The binder in this story covers a surface made mostly of loops, with a few strand residues among them: a proline-rich stretch near the start of the chain and a patch of tyrosines and leucines. That surface belongs to the cholesterol transport system auxiliary component from Methylococcus.

The target sequence is: MMRRLSWTLMLSLATSACSLLPERPPQPALHDFGAAGAAAPAPWSSVDVDAPEWLRNDRLQYRLLYAKPTELRSYTLDRWIAPPSELLEQRLKAGRSANGYRLHIELQAFEQVFERPGSSHVMIRLRAETPADTETFQFDQPTASPDAAGAVQAFAQAVDRAVAQLRAWRPAN

The starting design, a 76-residue minibinder, is: NNDGSLSSPEKKKLKKEIKKVAEAEMEKLFKLLQKFKELAEKTGSPALAKIAEAIRKAISRLEILHLEMEAAVDKA

Predicted complex (target, then binder):
């Protein structure tokens, strides 16, 4: 009861007090995947991550699968500090082994998916390639809240899972 | 429409109204966010920073909500 009244009063005061010309939006929050956990040595000696043009940007992207399944949108106030492919590449370069294989990653999807109103997960799909082998991996992580903050937290968890699975991957020779 | 559904012109009009209201509310929230971010920065107040974060989350939710409402209109 009191919180609803306080919120309504604050909103009312804001609307009556402001004569505004908002010529620039607030600067967005910039996100990364957070601090890396302790990691086992990686089985690769080099890694590069590529992505299609629509993923080579800093946009935090989402899709309303239940309503507009072909439309990819992005949040206004939340961005990655660098394209997700670059963030992932830096994460994977950590712990490289001198005598490991060469790893190429093609990022195929990096988006939040709303399967119904108020419910979402993030999805990362990537193709891992060595000179002798290729495999596609997909990581789905539910978001704790159906918004940008929930997506960022879920992406960090999904990236941790992706790194762990890539480290466990045993490509053919 | 005669069966209680919305006609195509009625759907278009409602979606435009939803978008206009959402844009107006977004503008107000953007200004509040900037004000609380500046105050939190100047004072170092954790309480003001939490309020700014709550406003930022509300903006992100509103960006999604109006699209959900437009989708509901299309199904009416």
């Amino acid at each position: 009861m009191m919180r609803r009244l306080s919120w309504t009063l604050m909103l009312s005061l804001a609307t009556s007090a402001c004569s505004l010309l908002p010529e620039r939006p607030p600067q967005p929050a910039l996100h990364d995947f957070g601090a890396a956990g302790a990691a086992a040595p990686a089985p690769w000696s080099s890694v590069d991550v590529d992505a299609p043009e629509w993923l080579r940007n800093d946009r935090l992207q989402y899709r309303l699968l239940y309503a507009k399944p072909t439309e990819l949108r992005s949040y206004t106030l939340d961005r990655w500090i660098a394209p997700p492919s670059e963030l992932l590449e830096q994460r994977l370069k950590a712990g490289r082994s001198a005598n490991g294989y060469r790893l190429h990653i093609e990022l195929q999807a990096f988006e939040q998916v709303f399967e119904r109103p108020g419910s979402s997960h993030v999805m990362i799909r990537l193709r891992a390639e060595t000179p002798a082998d290729t495999e596609t991996f997909q990581f789905d992580q539910p978001t704790a809240s159906p918004d940008a903050a929930g997506a960022v937290q879920a992406f960090a968890q999904a990236v941790d899972r992706a790194v762990a699975q890539l480290r466990a991957w045993r490509p053919a020779n | 429409n005669n069966d209680g559904s919305l006609s195509s012109p009625e759907k278009k009009k409602l979606k435009k109204e939803i978008k206009k209201v959402a844009e107006a509310e977004m503008e107000k929230l953007f200004k509040l966010l900037q004000k609380f971010k500046e105050l939190a920065e100047k004072t170092g107040s954790p309480a003001l920073a939490k309020i700014a974060e709550a406003i930022r989350k509300a903006i992100s939710r509103l960006e999604i909500l109006h699209l959900e409402m437009e989708a509901a209109v299309d199904k009416a």

Nothing here is measured in a lab, so every structure and every effect on binding is a computed prediction.

Two binder helices meet the target. The first rests F30 and L33 against the target's P26, while the second supplies most of the contacts. Each mutant is compared with the parent sequence, meaning the best design so far, and replacements always refer to the binder.

Problem: What happens with F36M and R56M together? F36, on the first helix, has no steady contact with the target. R56, on the second, lies against the target's A29 and L77 and forms a salt bridge with its D78.

Solution: The pair gives a predicted loss, and the mutant has no reliable placement on the target. Methionine cannot keep the salt bridge, but removing F36 might also disturb the binder's own packing, so neither replacement can be singled out.

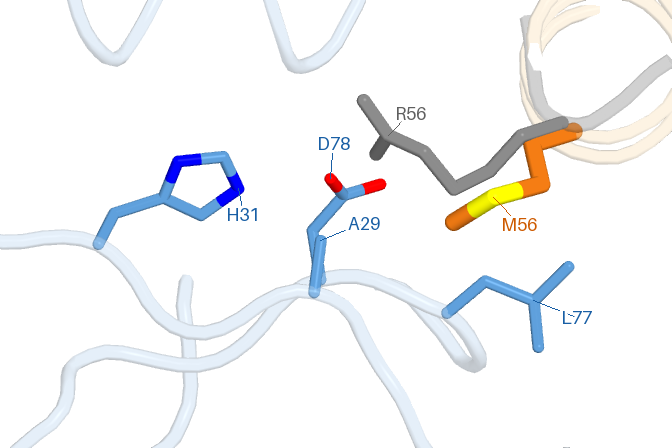
R56M near the target's A29, L77 and D78, with the old side chain gray, the new one orange and target residues blue. Only one of the repeated predictions is pictured each time, with dashes for its possible hydrogen bonds; the text goes by what most predictions agree on, which may be fewer bonds.

Problem: How does E68M fare? The binder's E68, on the second helix, touches the target's P117 and hydrogen bonds to the backbone of its G118.

Solution: This is a predicted loss, with no trustworthy model of the complex. An exposed loop backbone suits a polar partner, and methionine is probably a poor stand-in for a carboxylate.

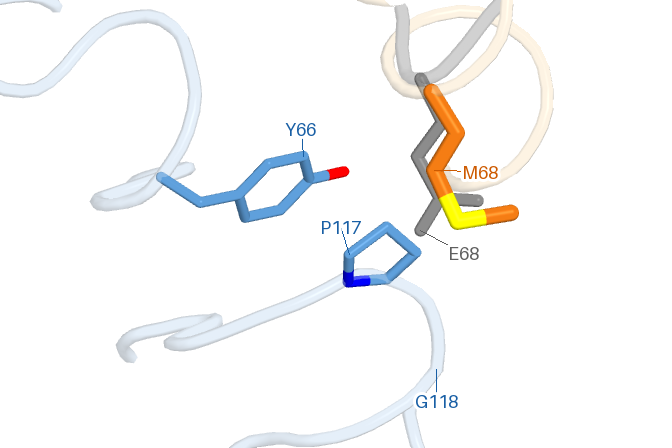
E68M laid onto the parent's pose, near the target's Y66, P117 and G118.

Problem: What does L33A do? The binder's L33 leans on the ring of the target's P26.

Solution: A predicted loss follows, and the binder's position becomes uncertain. Alanine may be too short to cover the proline as leucine does.

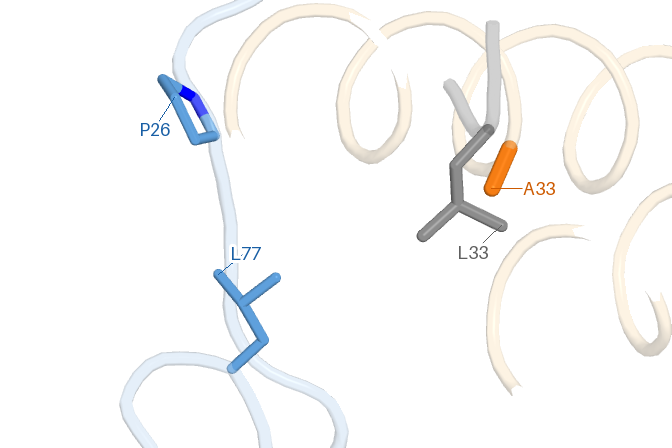
L33A beside the target's P26 and L77.

Problem: What about L33F with E63K? L33 covers the target's P26. E63, on the second helix, nestles against the target's T76 and hydrogen bonds to both its side chain and its backbone.

Solution: The mutant shows a predicted loss and no dependable binding arrangement. Lysine cannot accept hydrogen bonds as glutamate does, though the bulkier phenylalanine could share the blame.

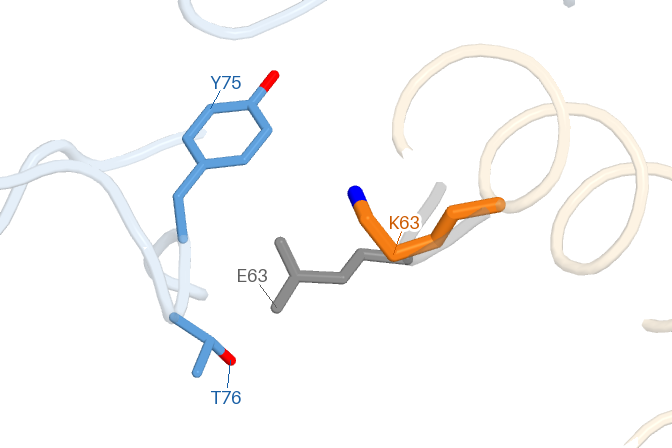
E63K laid onto the parent's pose, by the target's Y75 and T76.

Problem: Does I59L make a difference? The binder's I59, on the second helix, sits against the target's L77.

Solution: It does, as a predicted loss with no convincing docking. The two side chains are isomers, so shape is the likely issue: isoleucine branches at the beta carbon, next to the backbone, and leucine one carbon farther out.

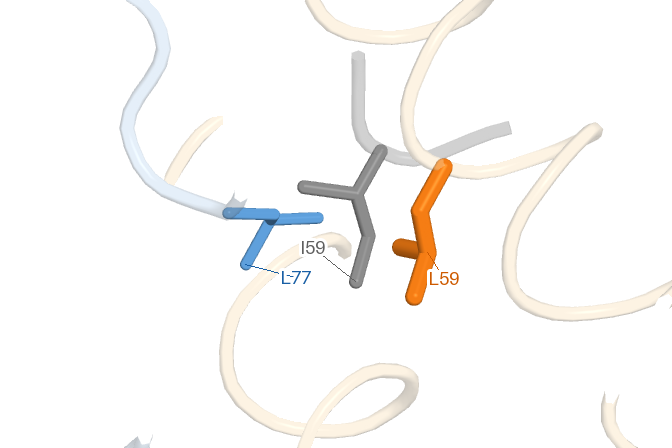
I59L next to the target's L77.

Problem: Where do E27M and S60R lead? E27, on the first helix, makes no lasting target contact. S60, on the second, touches the target's Y75 and hydrogen bonds to its D78.

Solution: They lead to a predicted loss, and the complex cannot be modelled with confidence. Arginine may crowd a space that fits serine, although neither replacement is tested alone.

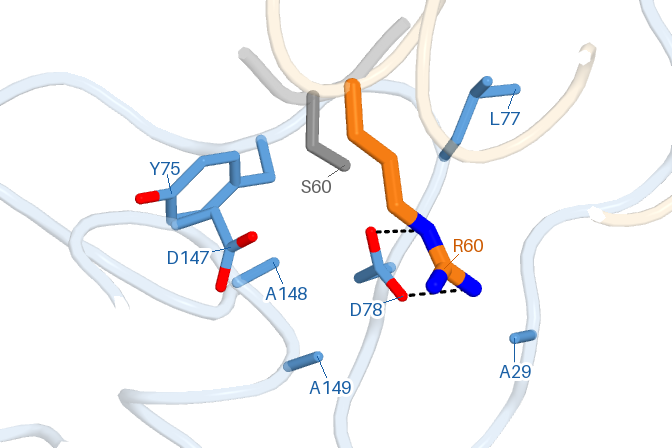
S60R among the target's Y75, L77, D78 and A148.

Problem: What comes of L67W? The binder's L67, on the second helix, contacts the target's Y62, L64 and R73.

Solution: The result is a predicted gain, and this mutant becomes the parent sequence. W67 lies against the target's Y62 and R73 and hydrogen bonds to the tyrosine. Its broad ring and polar NH plausibly suit these partly polar neighbours. Elsewhere, the binder's A71 meets the target's A67, and the binder's D74 forms a salt bridge with the target's K68. The binder's S60 and E68 give up their hydrogen bonds to the target's D78 and G118.

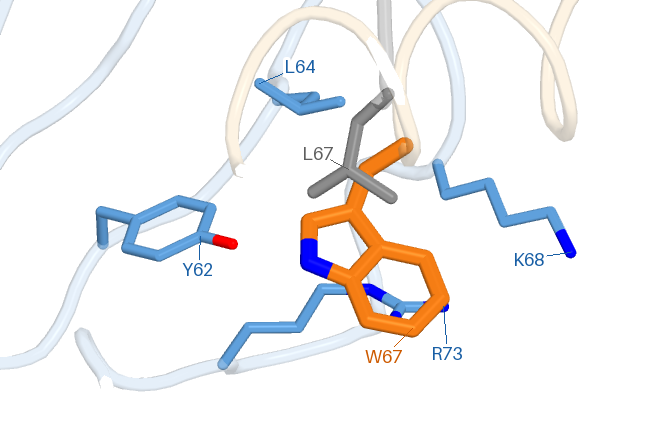
L67W with the target's Y62, L64, K68 and R73.

Problem: How do L33E and K57M play out? L33 rests on the target's P26, while K57, on the second helix, only grazes the target's D147 and A149.

Solution: Here the predicted loss is large, leaving no credible pose. Putting a charge against proline and removing one near aspartate could both be costly, and their effects cannot be separated.

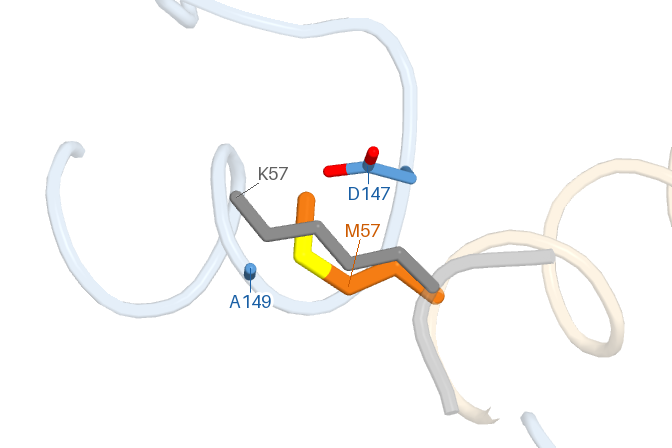
K57M near the target's D147 and A149.

Problem: What is the effect of I59V? The binder's I59 still presses on the target's L77.

Solution: Valine brings a predicted gain and joins W67 in the parent sequence. V59 keeps the contact with the target's L77, and the binder's S60 now touches the target's A148, though the salt bridge from the binder's R56 to the target's D78 disappears. Unlike leucine, valine retains the beta branch, and its smaller size may let the helix settle more comfortably.

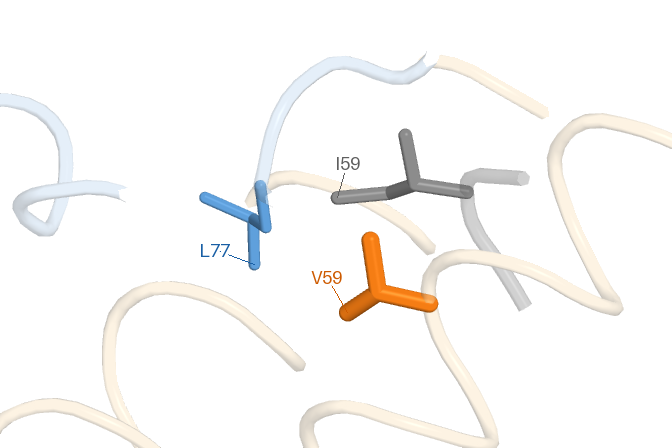
I59V against the target's L77.

Problem: Does E27Q matter? In this parent, the binder's E27 just brushes the target's P22.

Solution: The prediction is essentially unchanged, so the parent sequence stays. Q27 contacts the target's P22 and hydrogen bonds to the backbone of its E23, while the binder's W67 stops packing against the target's Y62. These changes may simply cancel.

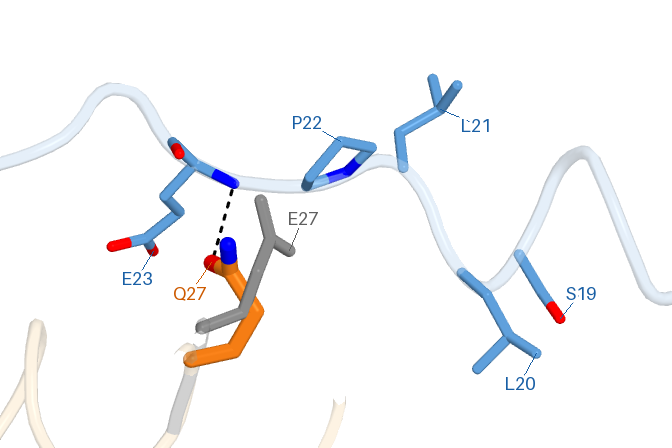
E27Q alongside the target's L21, P22 and E23.

Problem: What follows from E63F? The binder's E63 holds the target's T76 through side-chain and backbone hydrogen bonds.

Solution: A large predicted loss follows, with no reliable docked structure. Phenylalanine can make neither bond, which suggests that this position needs polar atoms more than hydrophobic bulk.

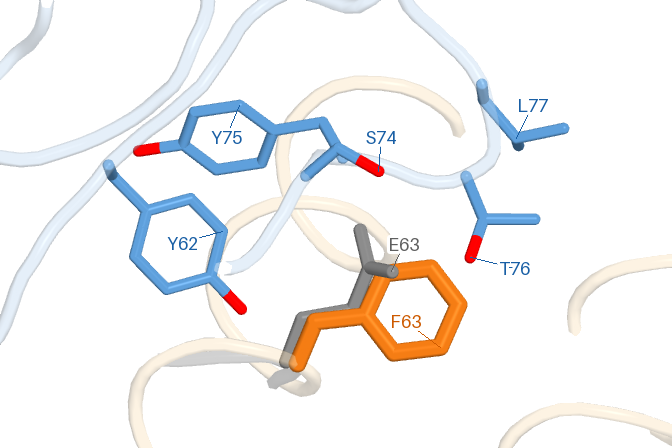
E63F laid onto the parent's pose, near the target's Y62, Y75 and T76.

Problem: And V59M combined with E63M? V59 touches the target's L77, and E63 bonds to the neighbouring T76.

Solution: Two methionines produce a large predicted loss, and the binding geometry is unresolved. Losing the beta branch and losing the carboxylate both echo earlier mutants, but this one cannot apportion the damage.

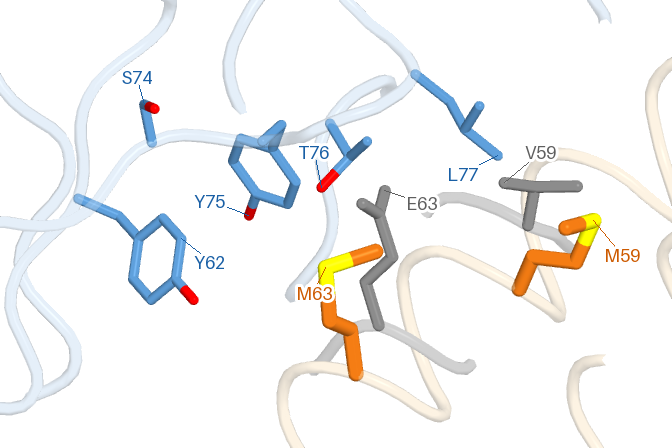
V59M and E63M near the target's Y75, T76 and L77.

Problem: What does L33W change? The only target residue that the binder's L33 touches is P26.

Solution: The outcome is a predicted loss, even though W33 reaches the target's P26, Q27, P28 and L77. The binder shifts, restoring its R56 salt bridge to the target's D78 and moving its A71 from the target's A67 to Y66. Its R61 leaves the target's D147, and its D74 parts from the target's K68. The large ring seems to win local contacts at the expense of the overall fit.

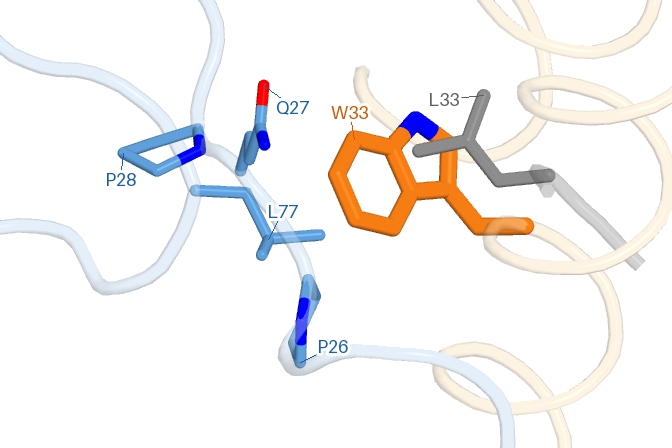
L33W with the target's P26, Q27, P28 and L77.

Problem: How does L33F do by itself? It replaces the same leucine over the target's P26.

Solution: It too comes out as a predicted loss. F33 touches the target's P26 and L77, and again the binder moves. Salt bridges form from its E38 and R56 to the target's R24 and D78, and R56 also packs against the target's L77. However, its A71 and D74 lose the target's A67 and K68. With alanine and both aromatics falling short, leucine appears to be the size that fits.

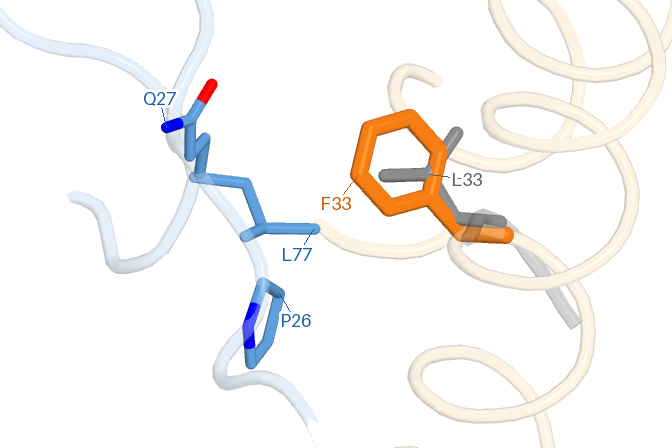
L33F beside the target's P26, Q27 and L77.

Problem: What do K31R and I64V do together? K31, on the first helix, has no stable target contact. I64, on the second, sits among the target's Y62, Y75 and F114.

Solution: Together they yield a predicted gain, and both enter the parent sequence. R31 lies against the target's E23 and forms a salt bridge with it, while V64 keeps all three aromatic partners. The binder's E68 picks up the target's L64, as its R61 and A71 let go of the target's D147 and A67. The new charge pair, the trimmer side chain or both may be responsible.

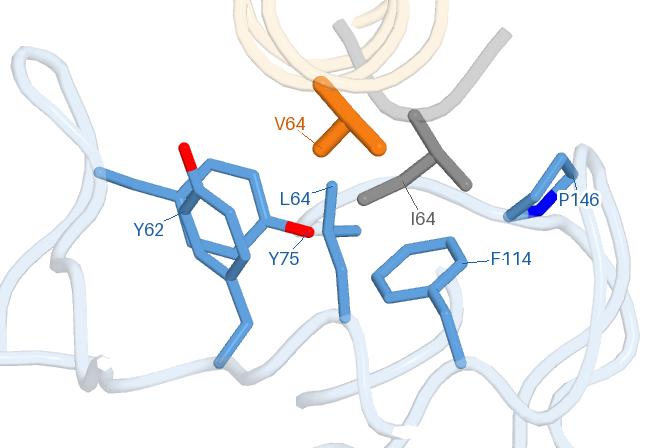
I64V among the target's Y62, L64, Y75 and F114.

That mutant is the best design overall. Carrying K31R, I59V, I64V and L67W, it shows a large predicted gain over the start and has a confidently modelled interface.

Its sequence is: NNDGSLSSPEKKKLKKEIKKVAEAEMEKLFRLLQKFKELAEKTGSPALAKIAEAIRKAVSRLEVLHWEMEAAVDKA

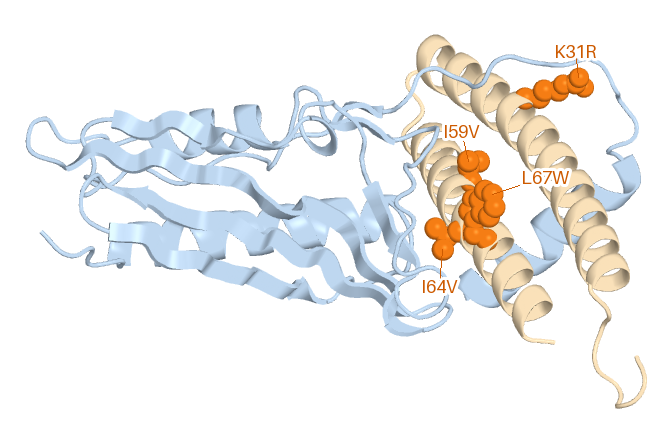
The final complex, with the target pale blue, the binder pale orange and the side chains that differ from the start as orange spheres.

So what does this target want from a binder? Along the second helix, the predictions favor compact, beta-branched side chains at 59, against the target's L77, and at 64, among its aromatic rings, though V64 is tested only alongside R31. They favor tryptophan at 67, against the target's R73, and glutamates at 63 and 68 to hydrogen bond with the target's T76 and G118. The best design also keeps a small serine at 60, R56 bonded to the target's L77 backbone, and K57 paired with the target's D147.

On the first helix, the favored arrangement has F30 and a medium-sized leucine at 33 over the target's prolines, with R31 facing its E23. The predictions argue against shrinking position 33 or making it aromatic, using leucine at 59, and trading the glutamate at 63 or 68 for a hydrophobic residue. Extra local contacts offer little if the rest of the binder has to shift to make room.